Researcher: The target is a DUF4440 domain-containing protein from Glaesserella, possibly just one domain of it.

Its sequence is MNKLLTALFATTILVAPIAQAQTQPTTPVVIKAEKQDETAIRQLINDYAAALKSANPQNVLELYRNDGVLMPSNAPTAQGSAAITATYQHIFSAVGLNLQFDIKEITVNDNVAIVRSISNGTATVKANNTQVPELNRELFVLEKVEGKWKIARYMFNKTE

The starting design, a 64-residue minibinder, is SIEEADKALESALSLLLKLTEMRIRRLRESGEDSEEALEEAIRQFAEGIKAVVKVYLEKVKELQ

Predicted structure:
């Protein structure tokens, strides 16, 4: 398992004692930081939708951390910037995407976040310029790197 | 390291080849494997190679 994912789960879930985590009051500074993170994370997901629509792999790659991992539906896992670029270039060569992401869950702990979403919209098949429905569910693992939230791991699969 | 970048390049090119093979197989299975469609798949493979190599060269430049 990826060291980052293991550390994120272990640190977030296993390190916080129930009594300490449940009895510590949330300070105003902590609440403000959490709202800023959630706002930034929602912006990142919106930027991802826009990057997909732009059909430019570089726009998508900029949203990933350098050693990110993409796990697409019915396709090989892409690890690292070059493999992720190859995968998005391949996708964009075949379809134009116009997706909206419905965020169902955001969980933030320090520099790690998990986002669960549903996406829906259309894929325009470039070969014949026809539009087909595109419905997916997603799991994002995000990491804050130098103050900016980035995609560390991303998995999606079709729901229909 | 340069060695890590070299390994990432090899892995990405292997992935690109696999994606291209999957595209060609899908065309054949659907009866859409015209000469024009296959030539387009080859052109897209070449564009993918260019994109992957660009990422690699930028990474090597950063390490120097």
């Amino acid at each position: 398992m990826n060291k980052l994912l293991t550390a994120l789960f272990a640190t977030t879930i296993l390190v916080a004692p129930i009594a300490q985590a449940q009895t510590q009051p949330t300070t105003p500074v902590v609440i403000k930081a959490e709202k800023q993170d959630e706002t930034a994370i929602r912006q990142l997901i919106n930027d991802y939708a826009a990057a997909l629509k732009s059909a430019n792999p570089q726009n998508v790659l900029e949203l990933y951390r350098n050693d990110g991992v993409l796990m697409p539906s019915n396709a090989p896992t892409a690890q690292g910037s070059a493999a992720i670029t190859a995968t998005y270039q391949h996708i964009f060569s075949a379809v134009g995407l116009n997706l909206q992401f419905d965020i169902k869950e955001i969980t933030v702990n320090d520099n790690v976040a998990i986002v669960r979403s549903i996406s829906n919209g259309t894929a325009t098949v470039k070969a014949n310029n026809t539009q087909v429905p595109e419905l997916n569910r997603e799991l994002f693992v995000l990491e804050k790197v130098e103050g900016k939230w980035k995609i560390a791991r991303y998995m999606f699969n079709k729901t229909e | 390291s340069i060695e890590e970048a070299d390994k990432a390049l090899e892995s990405a090119l292997s992935l690109l080849l696999k994606l291209t093979e999957m595209r060609i197989r899908r065309l054949r299975e659907s009866g859409e494997d015209s000469e024009e469609a296959l030539e387009e798949a080859i052109r897209q493979f070449a564009e993918g190679i260019k994109a992957v190599v660009k990422v690699y060269l930028e990474k090597v430049k950063e390490l120097q």

Where does it sit?

Modeller: Against a helical stretch of the target, S81 to S93, and the neighbouring loop around P76. The binder's first helix supplies A12, L15, L16, K18, L19 and R23, and its second supplies Q44, V52 and V55. All structures and binding effects here are computed rather than measured.

Researcher: The first trial changes the binder's L to Y at position 15, T to N at 20 and A to F at 51. What happens?

Modeller: The variant is a far poorer predicted binder, with no reliable placement on the target. L15 lies against target P76, A78 and A83, A51 grazes T85, and T20 has no regular partner. The new aromatic rings may crowd the interface, but their effects cannot be separated.

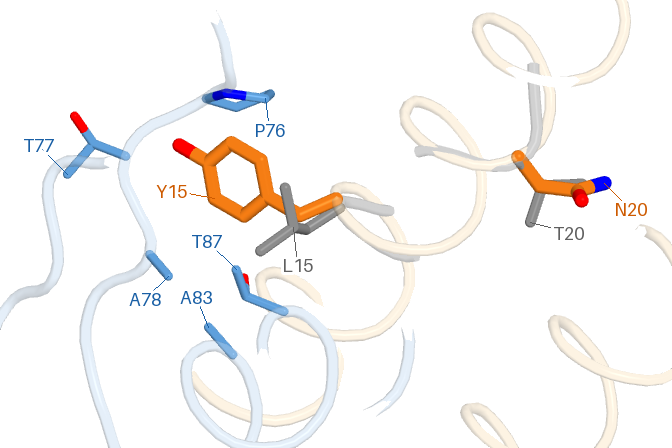
L to Y at 15 and T to N at 20, overlaid on the earlier pose near target P76, A78 and A83, with old side chains gray, new ones orange and target residues blue. The close-ups each come from a single predicted structure, whose polar contacts are dashed; a bond that most other predictions lack is treated as absent in the text.

Researcher: What about L to S at position 19 alone?

Modeller: Predicted affinity is much lower, and the binding mode becomes uncertain. L19, on the first helix, rests against target H90. Small, polar serine probably cannot replace the nonpolar surface that leucine offers that ring.

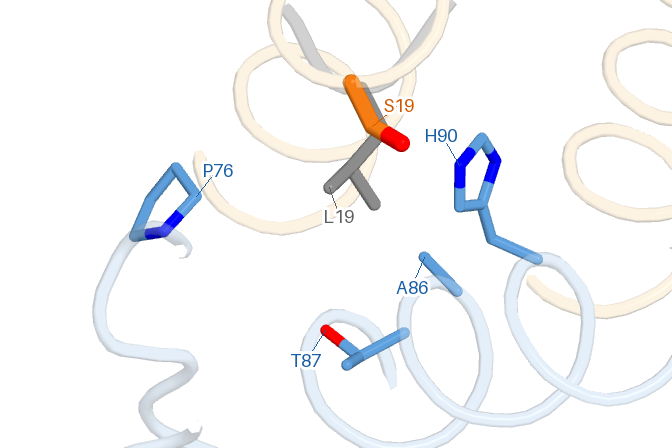
L to S at 19, overlaid on the earlier pose near target P76, T87 and H90.

Researcher: And A to N at position 12?

Modeller: That is predicted to be very harmful. Binder A12 fits against target A82 and A83, whereas the asparagine variant finds no dependable pose. A larger, polar group probably suits this close meeting of alanines poorly.

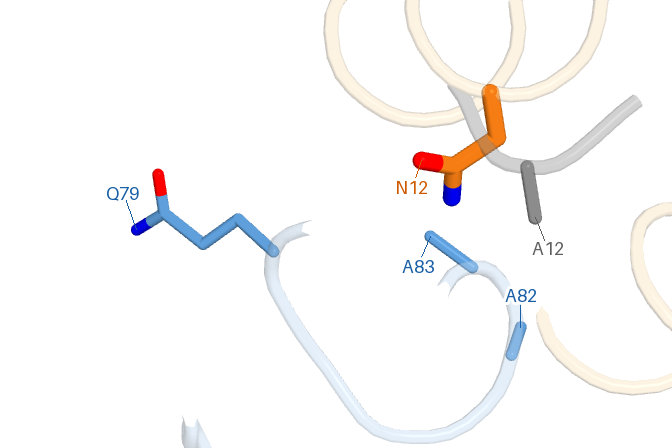
A to N at 12, with target Q79, A82 and A83.

Researcher: Next come S to E at position 11, E to L at 32 and E to K at 47.

Modeller: These score above the start, and all three are carried into a new running best. Position 11 stays clear of the target. In the binder's loop, L32 brushes target N128, which E32 does not, while position 47 grazes Q89 as either residue. Such small differences do not reveal which change helps.

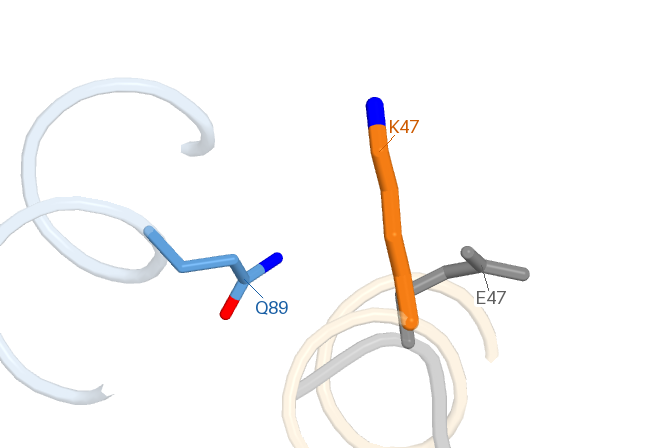
E to K at 47, beside target Q89.

Researcher: How about M to N at position 22, R to H at 26 and V to L at 55?

Modeller: The calculation strongly disfavors them and cannot place the variant reliably. Binder M22 and R26 only skim the target loop at N74, with M22 also near P76. V55 nestles against S81, A82 and T85, so a longer leucine might fit badly, though any of the changes could contribute.

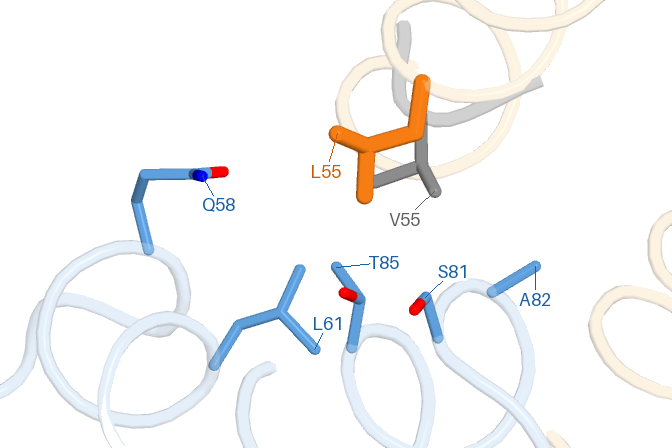
V to L at 55, overlaid on the earlier pose near target S81, A82 and T85.

Researcher: Suppose we take L to M at position 15, L to P at 19 and R to K at 23.

Modeller: That scores far below the running best, with no trustworthy pose. It alters the leucines facing target P76 and H90, and the arginine that hydrogen-bonds to S93. Proline is a natural suspect, since it lacks the backbone NH a helix needs, but it is not isolated here.

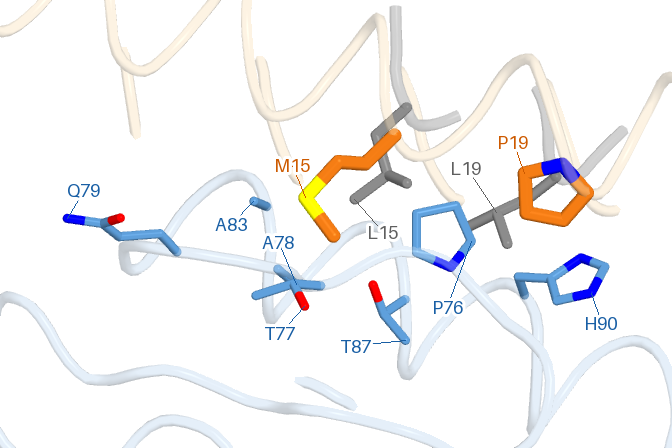
L to M at 15 and L to P at 19, overlaid on the earlier pose near target P76, A83 and H90.

Researcher: What of L to V at position 16, R to E at 23 and L to V at 32?

Modeller: Predicted affinity is about level, so the running best stays. V16 has a lighter hold on target A86, E23 gives up the S93 hydrogen bond and just grazes H90, and V32 leaves N128. Binder A12, L15 and K18 also lose contact with A83, A78 and P76 respectively. K47 and A51 settle against Q89, which may compensate.

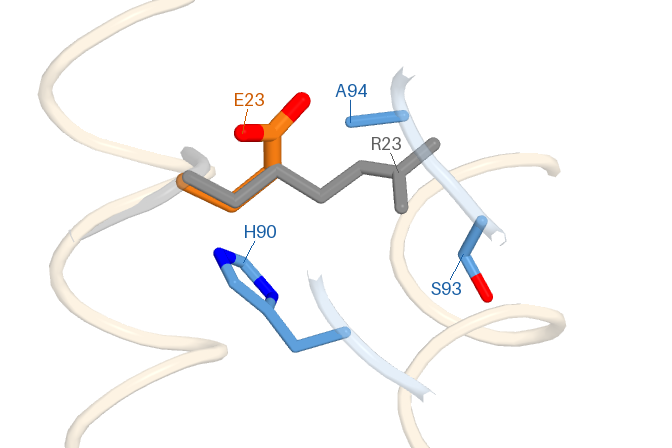
R to E at 23, with target H90, S93 and A94.

Researcher: And R to Y at position 23 by itself?

Modeller: This is a better predicted binder and becomes the running best. Arginine's hydrogen bond to target S93 gives way to tyrosine lying against H90 and A94, suggesting that a broad ring suits this end of the target helix. Elsewhere, binder L32 closes on N128 and K47 on Q89, while a backbone hydrogen bond from Q44 to Q89 disappears.

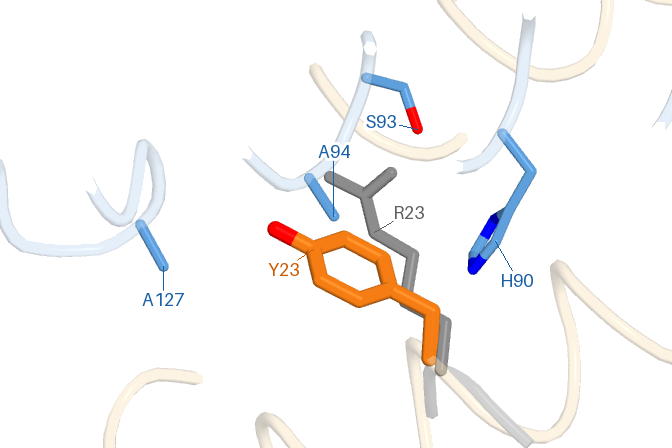
R to Y at 23, with target H90, S93, A94 and A127.

Researcher: Now L to F at position 32, A to G at 51 and V to I at 52.

Modeller: They score well below the running best. L32 meets target A127 and N128, while F32 keeps only N128. Position 51 still skims T85 and position 52 still rests on A86, so the contacts hardly explain so large a drop. Glycine might weaken the second helix.

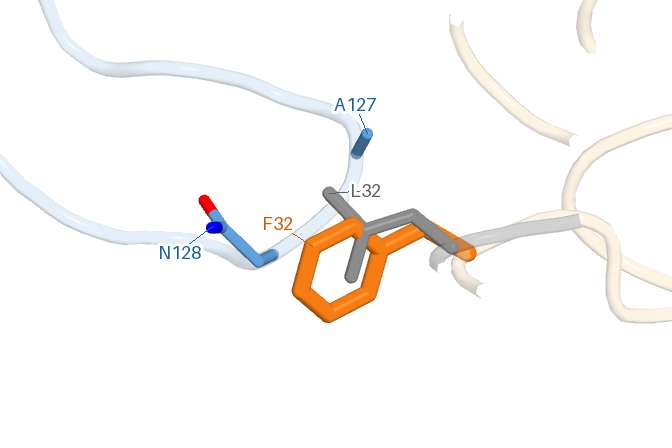
L to F at 32, beside target A127 and N128.

Researcher: What about A to Y at position 12, L to Y at 19 and Q to Y at 44?

Modeller: Predicted affinity falls steeply, and no convincing complex emerges. A12 sits against target A82 and A83, and L19 against H90. Q44, on the second helix, touches S93 and still has a hydrogen bond to Q89. Tyrosine may be too bulky at one or more of these places, and crowding at 12 would fit the asparagine result.

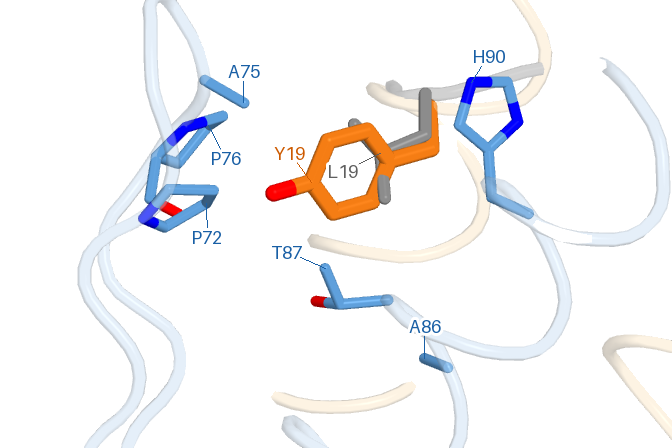
L to Y at 19, overlaid on the earlier pose near target P76, T87 and H90.

Researcher: Then A to G at position 12?

Modeller: It is predicted to be roughly harmless, and the running best keeps alanine. Without the methyl group, firm contact with target A82 and A83 becomes a light touch on those and A86. Staying small seems to matter more here than the methyl itself.

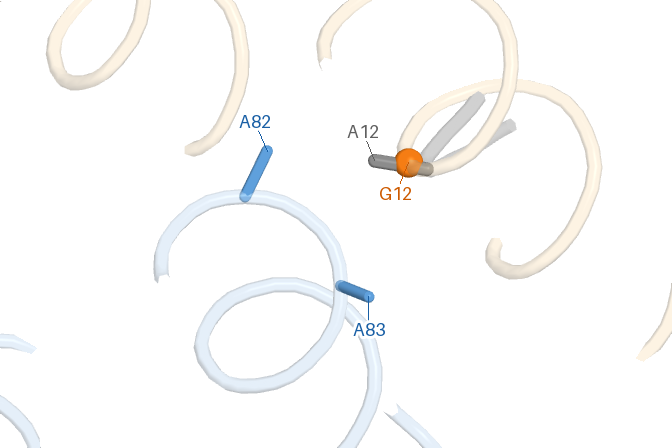
A to G at 12, facing target A82 and A83.

Researcher: How do D to E at position 6, L to V at 15 and L to Q at 32 fare?

Modeller: They make a much poorer predicted binder. Position 6 stays away from the target. The shorter V15 keeps target P76 but loses A78 and A83, while binder L19 gains P76. Q32 keeps N128 but loses A127, whose methyl probably suits leucine better. Both 15 and 32 lose nonpolar contact, so this trial cannot assign the blame.

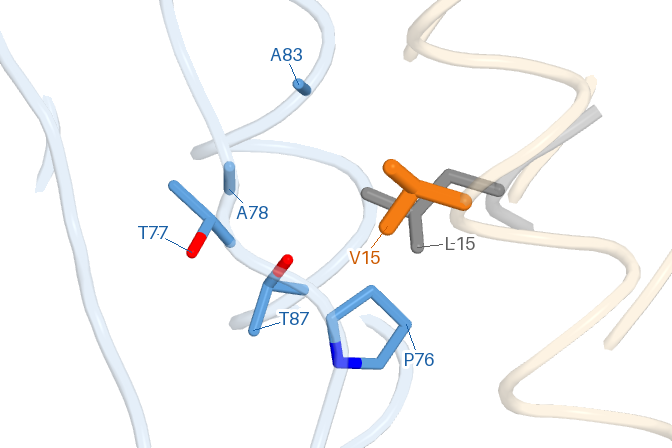
L to V at 15, with target P76, A78 and A83.

Researcher: Consider L to F at position 15, K to H at 47 and G to L at 48.

Modeller: The combination is heavily disfavored by the calculation, and its placement is unclear. L15 covers target P76, A78 and A83, K47 leans on Q89, and G48 just brushes Q89. A ring at 15 or a leucine where there was no side chain could push the proteins apart.

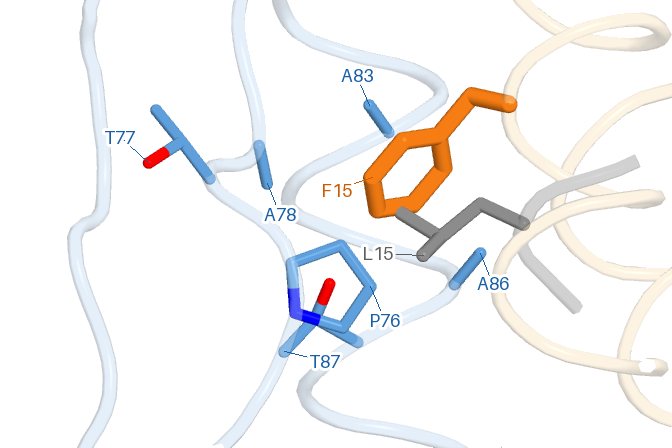
L to F at 15, with target P76, A78 and A83.

Researcher: What does M to Y at position 22 do alone?

Modeller: It lowers predicted affinity sharply. Either residue, on the first helix, only skims target N74, so the ring gains no evident packing. Binder Q44 moves its hydrogen bond from Q89 to the backbone of S93, but that does not clearly account for the loss.

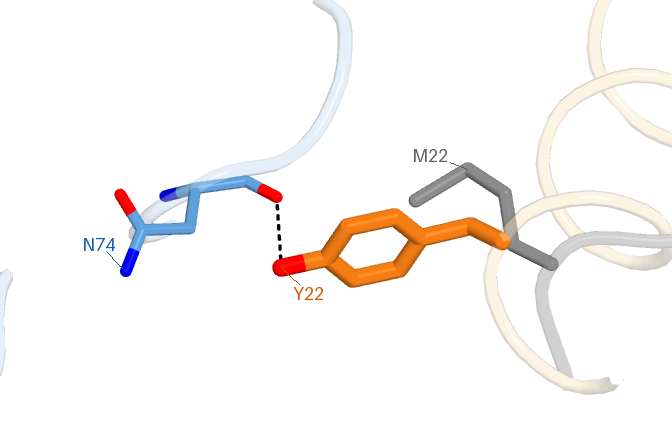
M to Y at 22, beside target N74.

Researcher: And E to A at position 62?

Modeller: It scores about the same as the running best, which keeps glutamate. Neither residue, near the end of the second helix, has a lasting target contact, which probably explains the indifference.

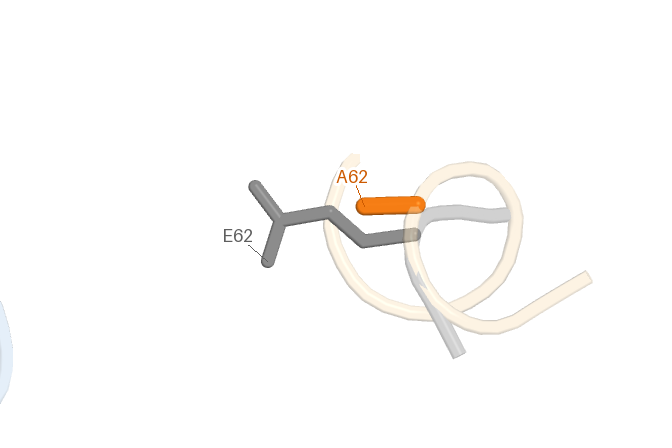
E to A at 62, with no target residue close enough to draw.

Researcher: Next are L to K at position 32, Q to R at 44 and V to L at 52.

Modeller: Together they are predicted to be highly harmful, leaving the pose unresolved. Long, charged side chains replace the leucine beside target A127 and N128 and the glutamine at Q89 and S93. Leucine also reshapes the compact contact V52 makes with A86. Any of these could be responsible.

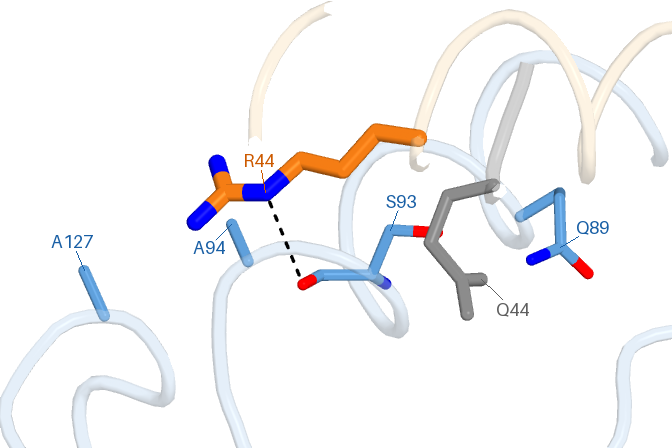
Q to R at 44, with target Q89, S93 and A94.

Researcher: What about L to N at position 15, L to F at 19 and M to I at 22?

Modeller: This variant falls far below the running best and has no credible position on the target. The original residues line the first helix, facing target P76, H90 and N74 in turn. A polar group at 15 or a rigid ring at 19 may spoil that largely nonpolar fit.

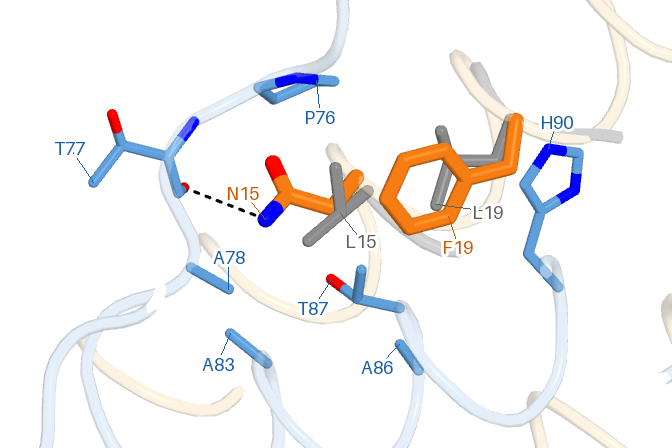
L to F at 19 and L to N at 15, near target P76, A83 and H90.

Researcher: And L to V at position 15, A to I at 37 and Q to N at 44?

Modeller: Predicted affinity is higher, and all three enter the running best. V15 again keeps only target P76, which binder L19 also reaches. I37, on the second helix, brushes A127 where alanine has no steady contact. N44 keeps S93 but drops the Q89 hydrogen bond. No single change earns the credit, but V15 is evidently tolerable, so the earlier loss with it may owe more to the accompanying changes at 6 and 32.

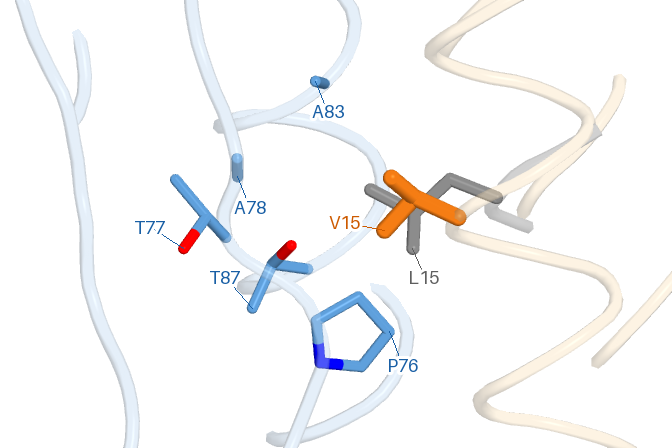
L to V at 15, shown with target P76, T77, A78, A83 and T87.

Researcher: How about T to V at position 20, G to S at 48 and A to Q at 51?

Modeller: The calculation strongly disfavors that set. Position 20 grazes target H90 either way, S48 adds a light touch on H90 to that on Q89, and Q51 meets Q89 as alanine does. However, binder K47 loses Q89, V52 loses A86 and V55 loses S81. Added bulk at 48 and 51 may be lifting the second helix away.

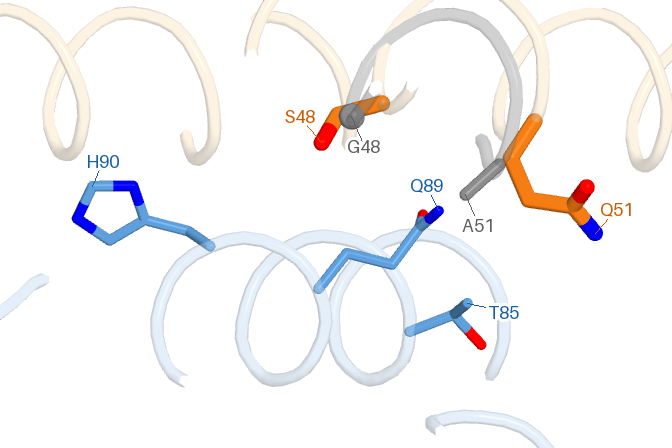
A to Q at 51 and G to S at 48, with target T85, Q89 and H90.

Researcher: Which design is best overall?

Modeller: The one carrying E11, V15, Y23, L32, I37, N44 and K47. It is a far better predicted binder than the start, with a confidently modelled interface.

Its sequence is SIEEADKALEEALSVLLKLTEMYIRRLRESGLDSEEILEEAIRNFAKGIKAVVKVYLEKVKELQ

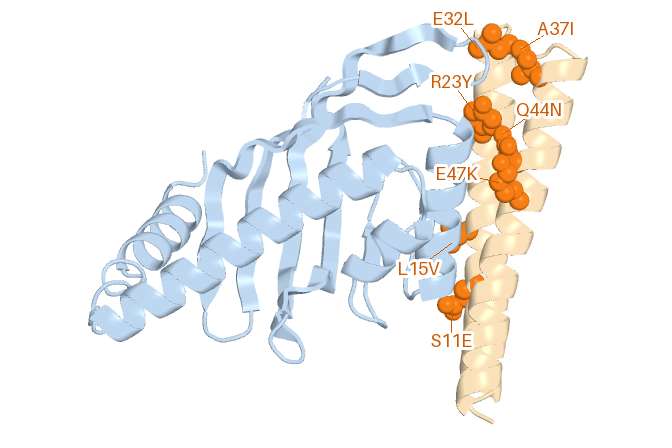
The final complex, with the target pale blue, the binder pale orange and side chains that differ from the start as orange spheres.

Researcher: So what does this target want from a binder?

Modeller: The predictions favor a close, mostly nonpolar fit. On the first helix, they favor alanine or glycine at 12 against target A82 and A83, and valine or leucine at 15 against P76, which binder K18 also meets. They favor leucine at 19 against P76, T87 and H90, and tyrosine at 23 against H90 and A94, the one gain traced to a single change.

Elsewhere the evidence comes from grouped changes. The best design has L32 at target N128, N44 at S93, K47 and A51 at Q89, V52 at A86, and V55 across S81, A82 and T85, with glycine kept at 48. The starting hydrogen bonds to Q89 and S93 appear dispensable.

The predictions argue most directly against asparagine at 12, serine at 19 and tyrosine at 22. More tentatively, they disfavor rings at 15 and 19, proline within the first helix, and larger side chains at 48, 51, 52 and 55, where the binder appears to have little room to spare.